Fitting a minibinder to a DUF4440 domain

The site on this DUF4440 domain-containing protein from Pseudomonadota posed a problem of mixed chemistry. Aromatic and aliphatic side chains lay among arginines, lysines and aspartates, so a binder had to cover nonpolar surface while accommodating charged groups. Both the structures and the binding effects described here were computed rather than measured, and may be mistaken.

The target sequence was: MTGADDAQDHAEIDALIAAFYGAFDNRGGRATPAEALRDMFLPEAIVTRAAGSGTDTMTVDSFIAPRARMLSDGTLTDFHEWETHARTQVLRDIACRHSTYEKRGLYQGTPYDAGGAKLFQLVRTLRGWRIASIAWEDDP

The starting binder, of 63 residues, was: SERSRYREAVAERVMQEMEDHPDQAEAILQRLRNNRPPGMSEEDFQKLLRAVVTFYLNVNIGF

Predicted structure:
């Protein structure tokens, strides 16, 4: 792998993950771009949330649909999430990213802010880099 | 401070109730929202709600 190819891969993954976090931004009444968000994933991607009480394993659609609904029905407003730190390792056509984030918004008018970590597995496809899996846990 | 200890104690009790009864977590949150604890200022109540809402979303939804 040449240095130019590696730098391009890192830049493409950076852009993909920035777009992923940005997809949840509903400030100013912005709608969740559900088709664009879905297209960031492999169709068969697995998304897993760890919580103190257990785990929640989802498909792409079962991850997106309830969150898009909450961001559009007035429940969670003025919301955005952003990456604070990341480490990416690219191995030819596969990659992993250790990502930390913060998020902020209003839940039924009450201020809400939190942070956490997401681990991404990514694969290069003919259409570019795509998310193969996410595991994440919000800070306690 | 005595005020922050009270607010934190209430927060811990509500969060524990949510963990003990996950299927009732939203109802527990709405009950708190509608019933400011005795003797708590509006300012402290908003801090309490912020903490409990953050916990509720992180445990039950996550982003």
């Amino acid at each position: 792998m040449t240095g130019a190819d590696d730098a391009q891969d890192h830049a493409e993954i950076d852009a993909l993950i920035a777009a992923f976090y940005g997809a949840f931004d509903n400030r100013g009444g912005r709608a969740t771009p559900a088709e664009a968000l879905r297209d960031m994933f492999l169709p068969e991607a697995i998304v897993t949330r760890a919580a103190g009480s257990g785990t929640d394993t989802m498909t792409v659609d079962s991850f997106i649909a309830p969150r898009a609904r909450m961001l559009s029905d007035g429940t969670l407003t003025d919301f955005h999430e952003w990456e604070t730190h990341a480490r990416t390792q690219v191995l030819r056509d596969i990659a992993c990213r250790h990502s930390t984030y913060e998020k902020r918004g209003l839940y039924q008018g009450t201020p809400y802010d939190a942070g956490g970590a997401k681990l991404f597995q990514l694969v290069r496809t003919l259409r570019g880099w795509r998310i193969a899996s996410i595991a994440w846990e919000d800070d306690p | 401070s005595e005020r922050s200890r009270y607010r934190e104690a209430v927060a811990e009790r509500v969060m524990q109730e949510m963990e003990d009864h996950p299927d009732q977590a939203e109802a527990i949150l709405q009950r708190l929202r509608n019933n400011r604890p005795p003797g708590m200022s509006e300012e402290d109540f908003q801090k309490l709600l912020r903490a409990v809402v953050t916990f509720y979303l992180n445990v039950n939804i996550g982003f």

The binder's second helix met target Tyr107, Gln108 and Thr110. Its third helix crossed target Tyr107 and Tyr112, and its terminal loop set binder Phe63 in a pocket lined by target Phe24, Arg67, Met70, Leu71, Leu76 and Phe79. Each round mutated the incumbent, the best design up to that point.

The first round evaluated phenylalanine in place of Ile61 with leucine in place of Phe63, and the result was predicted to bind about as tightly as the incumbent, which stayed. The new ring reached target Pro66, while leucine held target Phe24, Arg67 and Phe79 but gave up Met70, Leu71 and Leu76. Gains and losses may have cancelled.

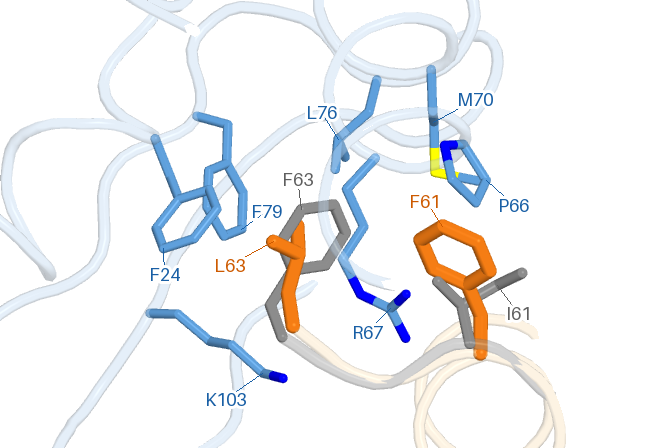
Phenylalanine in place of Ile61 and leucine in place of Phe63, old side chains gray and new orange, with target residues including Phe24, Pro66 and Arg67 in blue. The close-ups each come from a single predicted structure, whose polar contacts are dashed; a bond that most other predictions lack is treated as absent in the text.

With glutamate in place of Val53, the binder was expected to bind far worse. Valine, on the third helix, had nestled against target Tyr107, Thr110 and Tyr112. The variant could not be placed reliably, but burying a carboxylate there was probably costly.

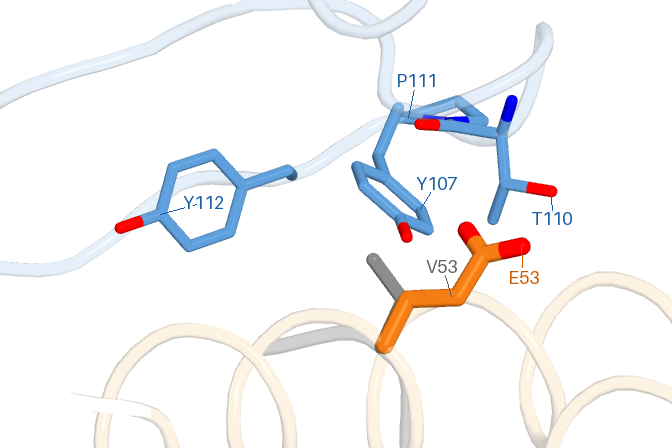
Glutamate in place of Val53, overlaid on the earlier pose, with target Tyr107, Thr110 and Tyr112.

The predicted affinity conferred by lysine in place of Leu49 roughly equalled the incumbent's. Either side chain only grazed target Thr110, suggesting that this third-helix position was exposed enough to accept a charge. Leucine was retained.

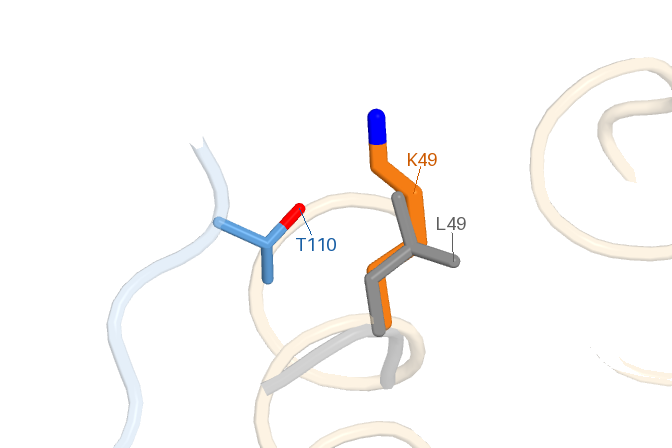
Lysine in place of Leu49, with target Thr110.

For leucine in place of Glu26 with tyrosine in place of Leu57, expected binding was much weaker than the incumbent's, and no dependable pose emerged. Glu26 had only brushed target Tyr107, whereas Leu57 lay against target Met70, Tyr107 and Tyr112. Crowding by the larger tyrosine was plausible, though neither mutation was tested alone.

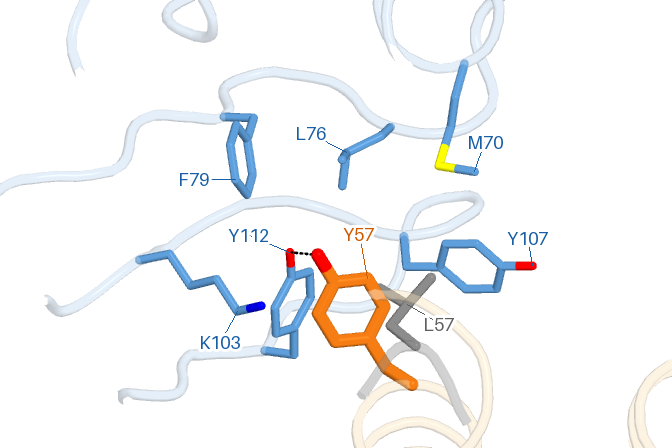
Tyrosine in place of Leu57, with target Met70, Tyr107 and Tyr112.

Isoleucine in place of Gly62 would, by prediction, compromise binding. The loop glycine had hydrogen-bonded to target Arg67 through its backbone. The variant's placement was uncertain, but a branched residue may have lacked the room or backbone freedom that glycine enjoyed.

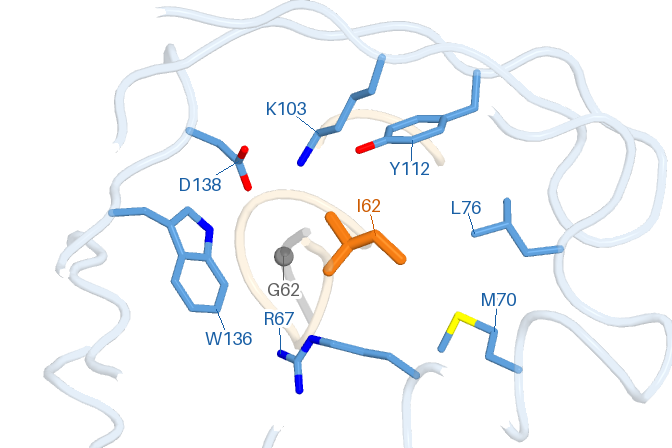
Isoleucine in place of Gly62, with target Arg67, Met70 and Trp136.

Arginine in place of Asn58 was computed to enhance affinity and was carried forward. This third-helix residue gave up hydrogen bonds to target Tyr112 and the Asp139 backbone, but still rested on Asp138 and now reached Pro140. A positive charge beside the target's aspartates may have more than repaid the loss.

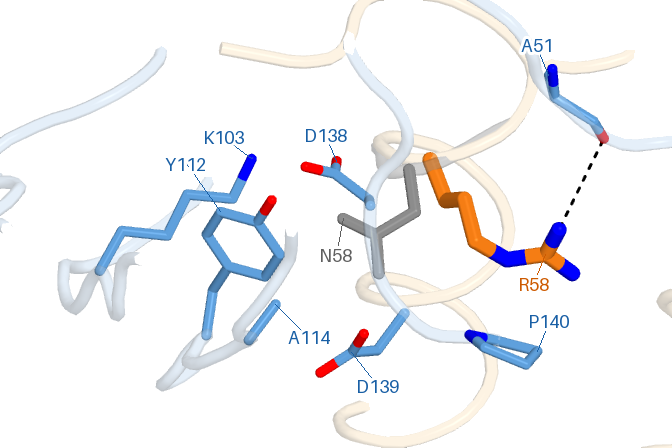
Arginine in place of Asn58, with target Asp138, Asp139 and Pro140.

The next round evaluated glutamine in place of Arg58, giving a looser predicted binder than the incumbent. Glutamine kept the contacts with target Asp138 and Pro140 and even restored the bond to the Asp139 backbone. That pointed to charge as arginine's likely advantage.

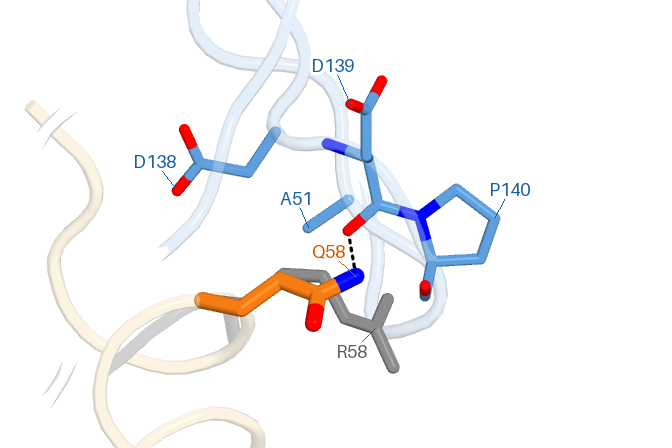
Glutamine in place of Arg58, with target Asp138, Asp139 and Pro140.

With tyrosine in place of Gly62 and tryptophan in place of Phe63, the binder was predicted to bind far worse. Tyrosine found no lasting partner, tryptophan touched only target Arg67 and Met70, and binder Ile61 lost its backbone hydrogen bonds to the target. The enlarged loop apparently no longer fitted.

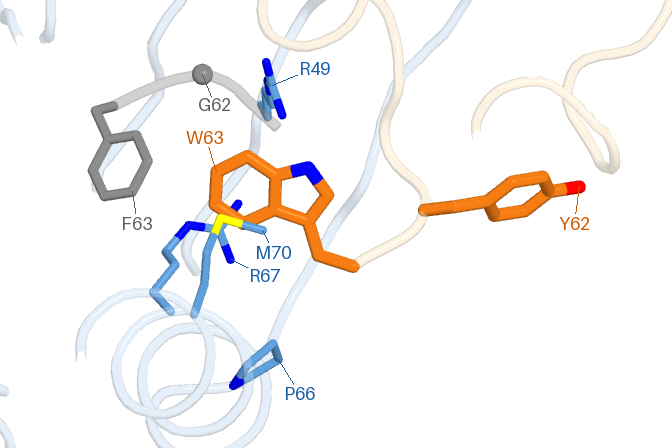
Tyrosine in place of Gly62 and tryptophan in place of Phe63, the old binder overlaid on the new pose, with target Arg67 and Met70.

The modelled affinity conferred by methionine in place of Phe63 about matched that of the incumbent, which stayed. Methionine lost target Met70 but still reached Phe24, Leu71, Leu76 and Phe79, suggesting that a flexible nonpolar chain could stand in for the ring.

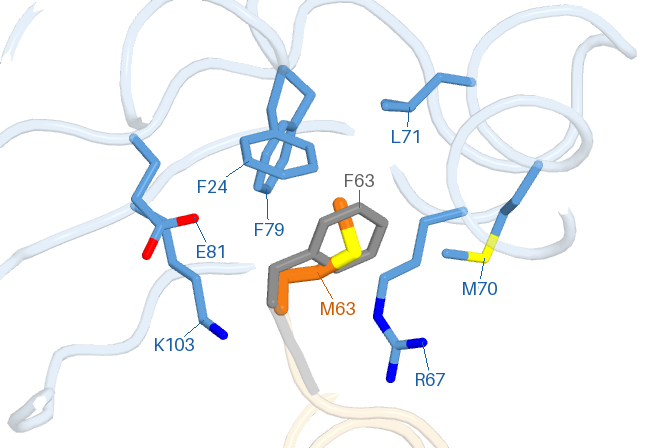
Methionine in place of Phe63, with target Phe24, Leu71 and Phe79.

For glutamate in place of Arg50 with alanine in place of Ile61, expected binding was stronger than the incumbent's, and both were kept. On the third helix, position 50 surrendered a salt bridge to target Asp113 and lay against Thr110 as well as Pro111. Alanine lost target Met70 but preserved the backbone bonds to Arg49 and Arg67. The contacts did not readily explain the gain, and neither mutation could be credited alone.

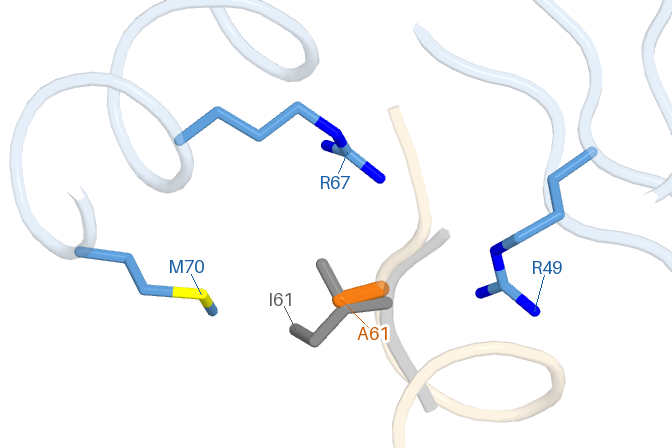
Alanine in place of Ile61, with target Arg49, Arg67 and Met70.

Tyrosine in place of Gly62, now by itself, would by prediction severely compromise binding. It kept the backbone bond to target Arg67 and touched Met70, but binder Val59 and Ala61 lost their bonds to target Arg49, and Val59 paired instead with target Gly52 and Ser53. The added bulk seemed to displace the neighbouring backbone.

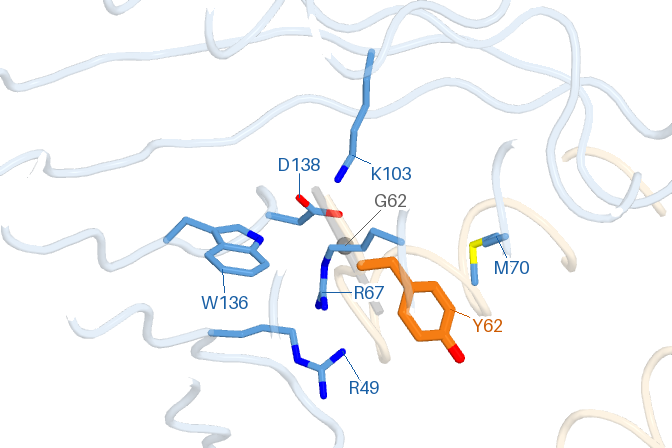
Tyrosine in place of Gly62, with target Arg49, Arg67 and Met70.

Glutamate in place of Leu29 was computed to lower affinity sharply. Leucine, on the second helix, had leaned on target Tyr107, whereas glutamate scarcely reached Tyr107 or Gln108. A carboxylate, which prefers water, was presumably poor cover for the ring.

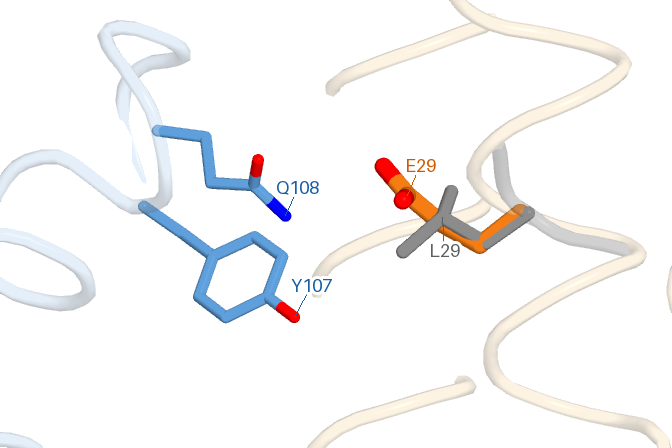
Glutamate in place of Leu29, with target Tyr107 and Gln108.

Aspartate in place of Ala61 was evaluated next, and the result was modelled as about as tight a binder as the incumbent. The loop residue kept its backbone bond to target Arg67, lost that to Arg49 and touched Met70. No salt bridge appeared despite the nearby arginines, and alanine stayed.

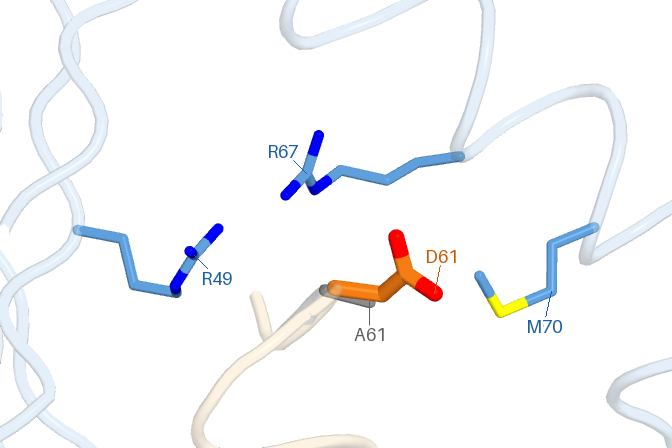
Aspartate in place of Ala61, with target Arg49, Arg67 and Met70.

With asparagine in place of Glu50, the binder was expected to bind much worse. Packing against target Thr110 and Pro111 gave way to a hydrogen bond with the Pro111 backbone. Both arginine and glutamate had lain along that proline, so side-chain length may have mattered.

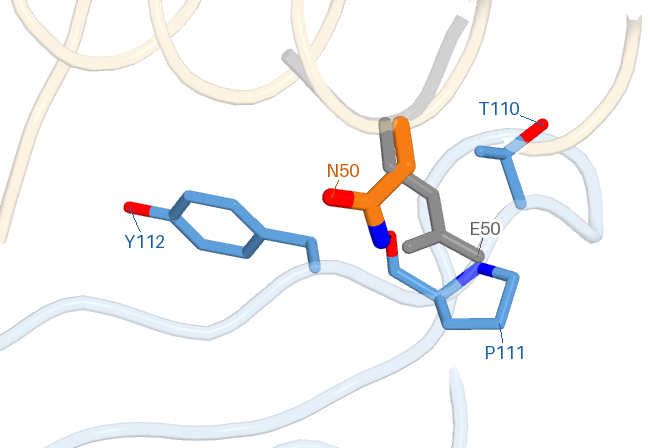
Asparagine in place of Glu50, with target Thr110, Pro111 and Tyr112.

The predicted affinity conferred by phenylalanine in place of Asn60 exceeded the incumbent's, and the mutation was adopted. At the end of the third helix, a glancing contact with target Arg49 became a backbone hydrogen bond. Binder Phe63 exchanged target Met70 for the target's own Phe63 and regained a backbone bond to Lys103, while binder Ala61 lost its bonds to the target. The new ring showed no packing against the target, so it may have acted by reseating the loop.

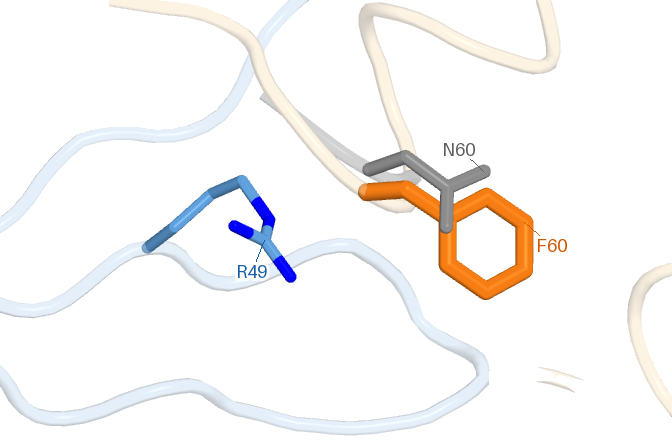
Phenylalanine in place of Asn60, with target Arg49.

For histidine in place of binder Phe63, expected binding was far weaker than the incumbent's. Histidine touched target Arg67, Met70 and Leu76 but lost Phe24, Phe63, Leu71 and Phe79. Its polar ring was probably ill suited to so oily a pocket.

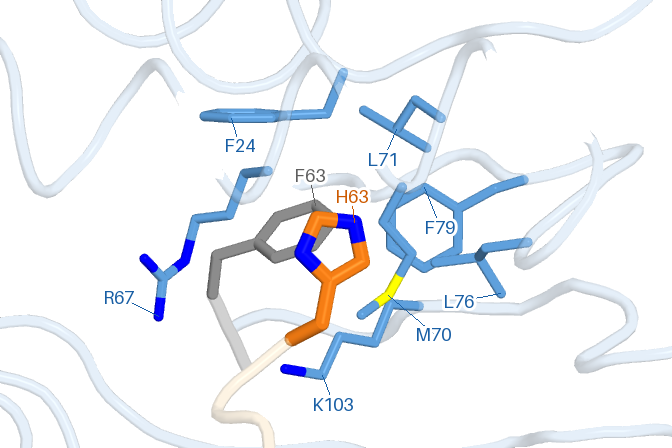
Histidine in place of binder Phe63, with target Phe24, Leu71 and Phe79.

Isoleucine in place of Phe60 together with valine in place of binder Phe63 would, by prediction, impair binding. Isoleucine lost the backbone bond to target Arg49, and valine packed only against target Met70. Valine seemed too short for the pocket, although its share of the loss was not isolated.

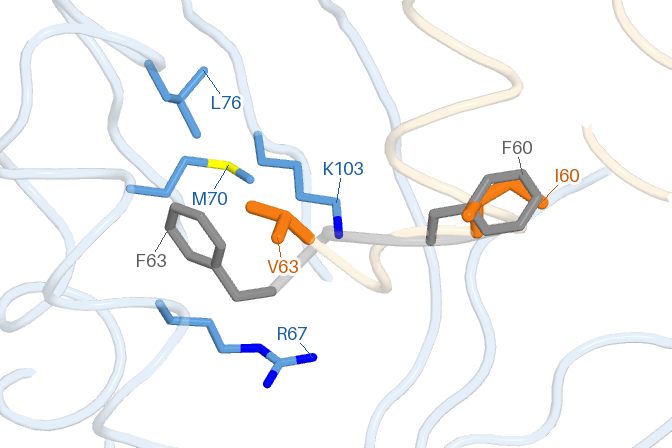
Isoleucine in place of Phe60 and valine in place of Phe63, the old binder overlaid on the new pose, with target Met70 and Lys103.

Arginine in place of Tyr56 was computed to lower affinity greatly. The third-helix tyrosine had rested on target Tyr107, which arginine hardly touched. New hydrogen bonds from binder Glu26 and Arg33 apparently could not replace that ring contact and Arg33's lost hold on target Gln108.

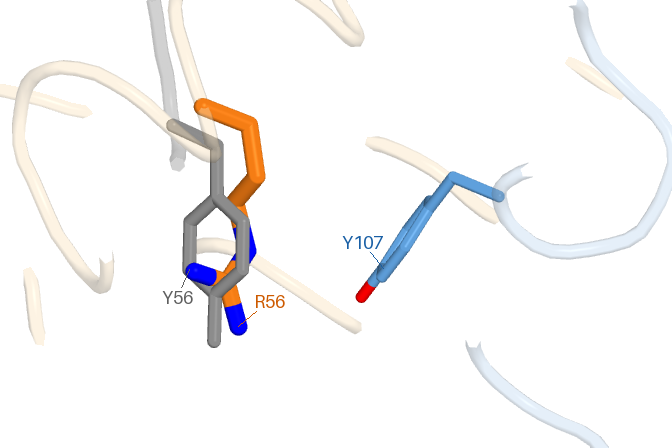
Arginine in place of Tyr56, with target Tyr107.

The best design carried Glu50, Arg58, Phe60 and Ala61, and was predicted to bind far better than the start, with a confidently modelled interface. Its sequence was: SERSRYREAVAERVMQEMEDHPDQAEAILQRLRNNRPPGMSEEDFQKLLEAVVTFYLRVFAGF

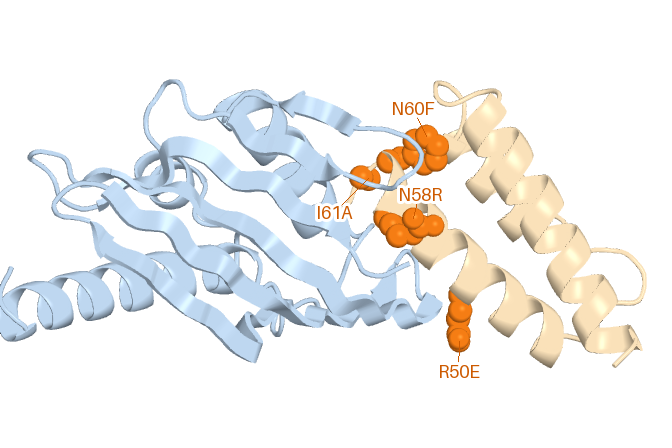
The final complex, target pale blue and binder pale orange, with side chains that differ from the start as orange spheres.

The predictions favored two nonpolar anchors. Binder Leu29, Val53, Tyr56 and Leu57 covered the surface around target Tyr107, while binder position 63 filled the pocket at target Phe24 and Phe79. Phenylalanine or methionine served there, as did leucine in a paired mutation. Around these anchors the predictions favored a long side chain at binder position 50, arginine at 58 beside target Asp138, phenylalanine at 60 and glycine at 62, with the backbone hydrogen-bonding to target Arg49, Arg67 and Lys103. Binder positions 49 and 61 tolerated change. The choices to avoid, by the same predictions, were charge at 29, 53 or 56, asparagine at 50, bulk at 62 and a polar ring at 63.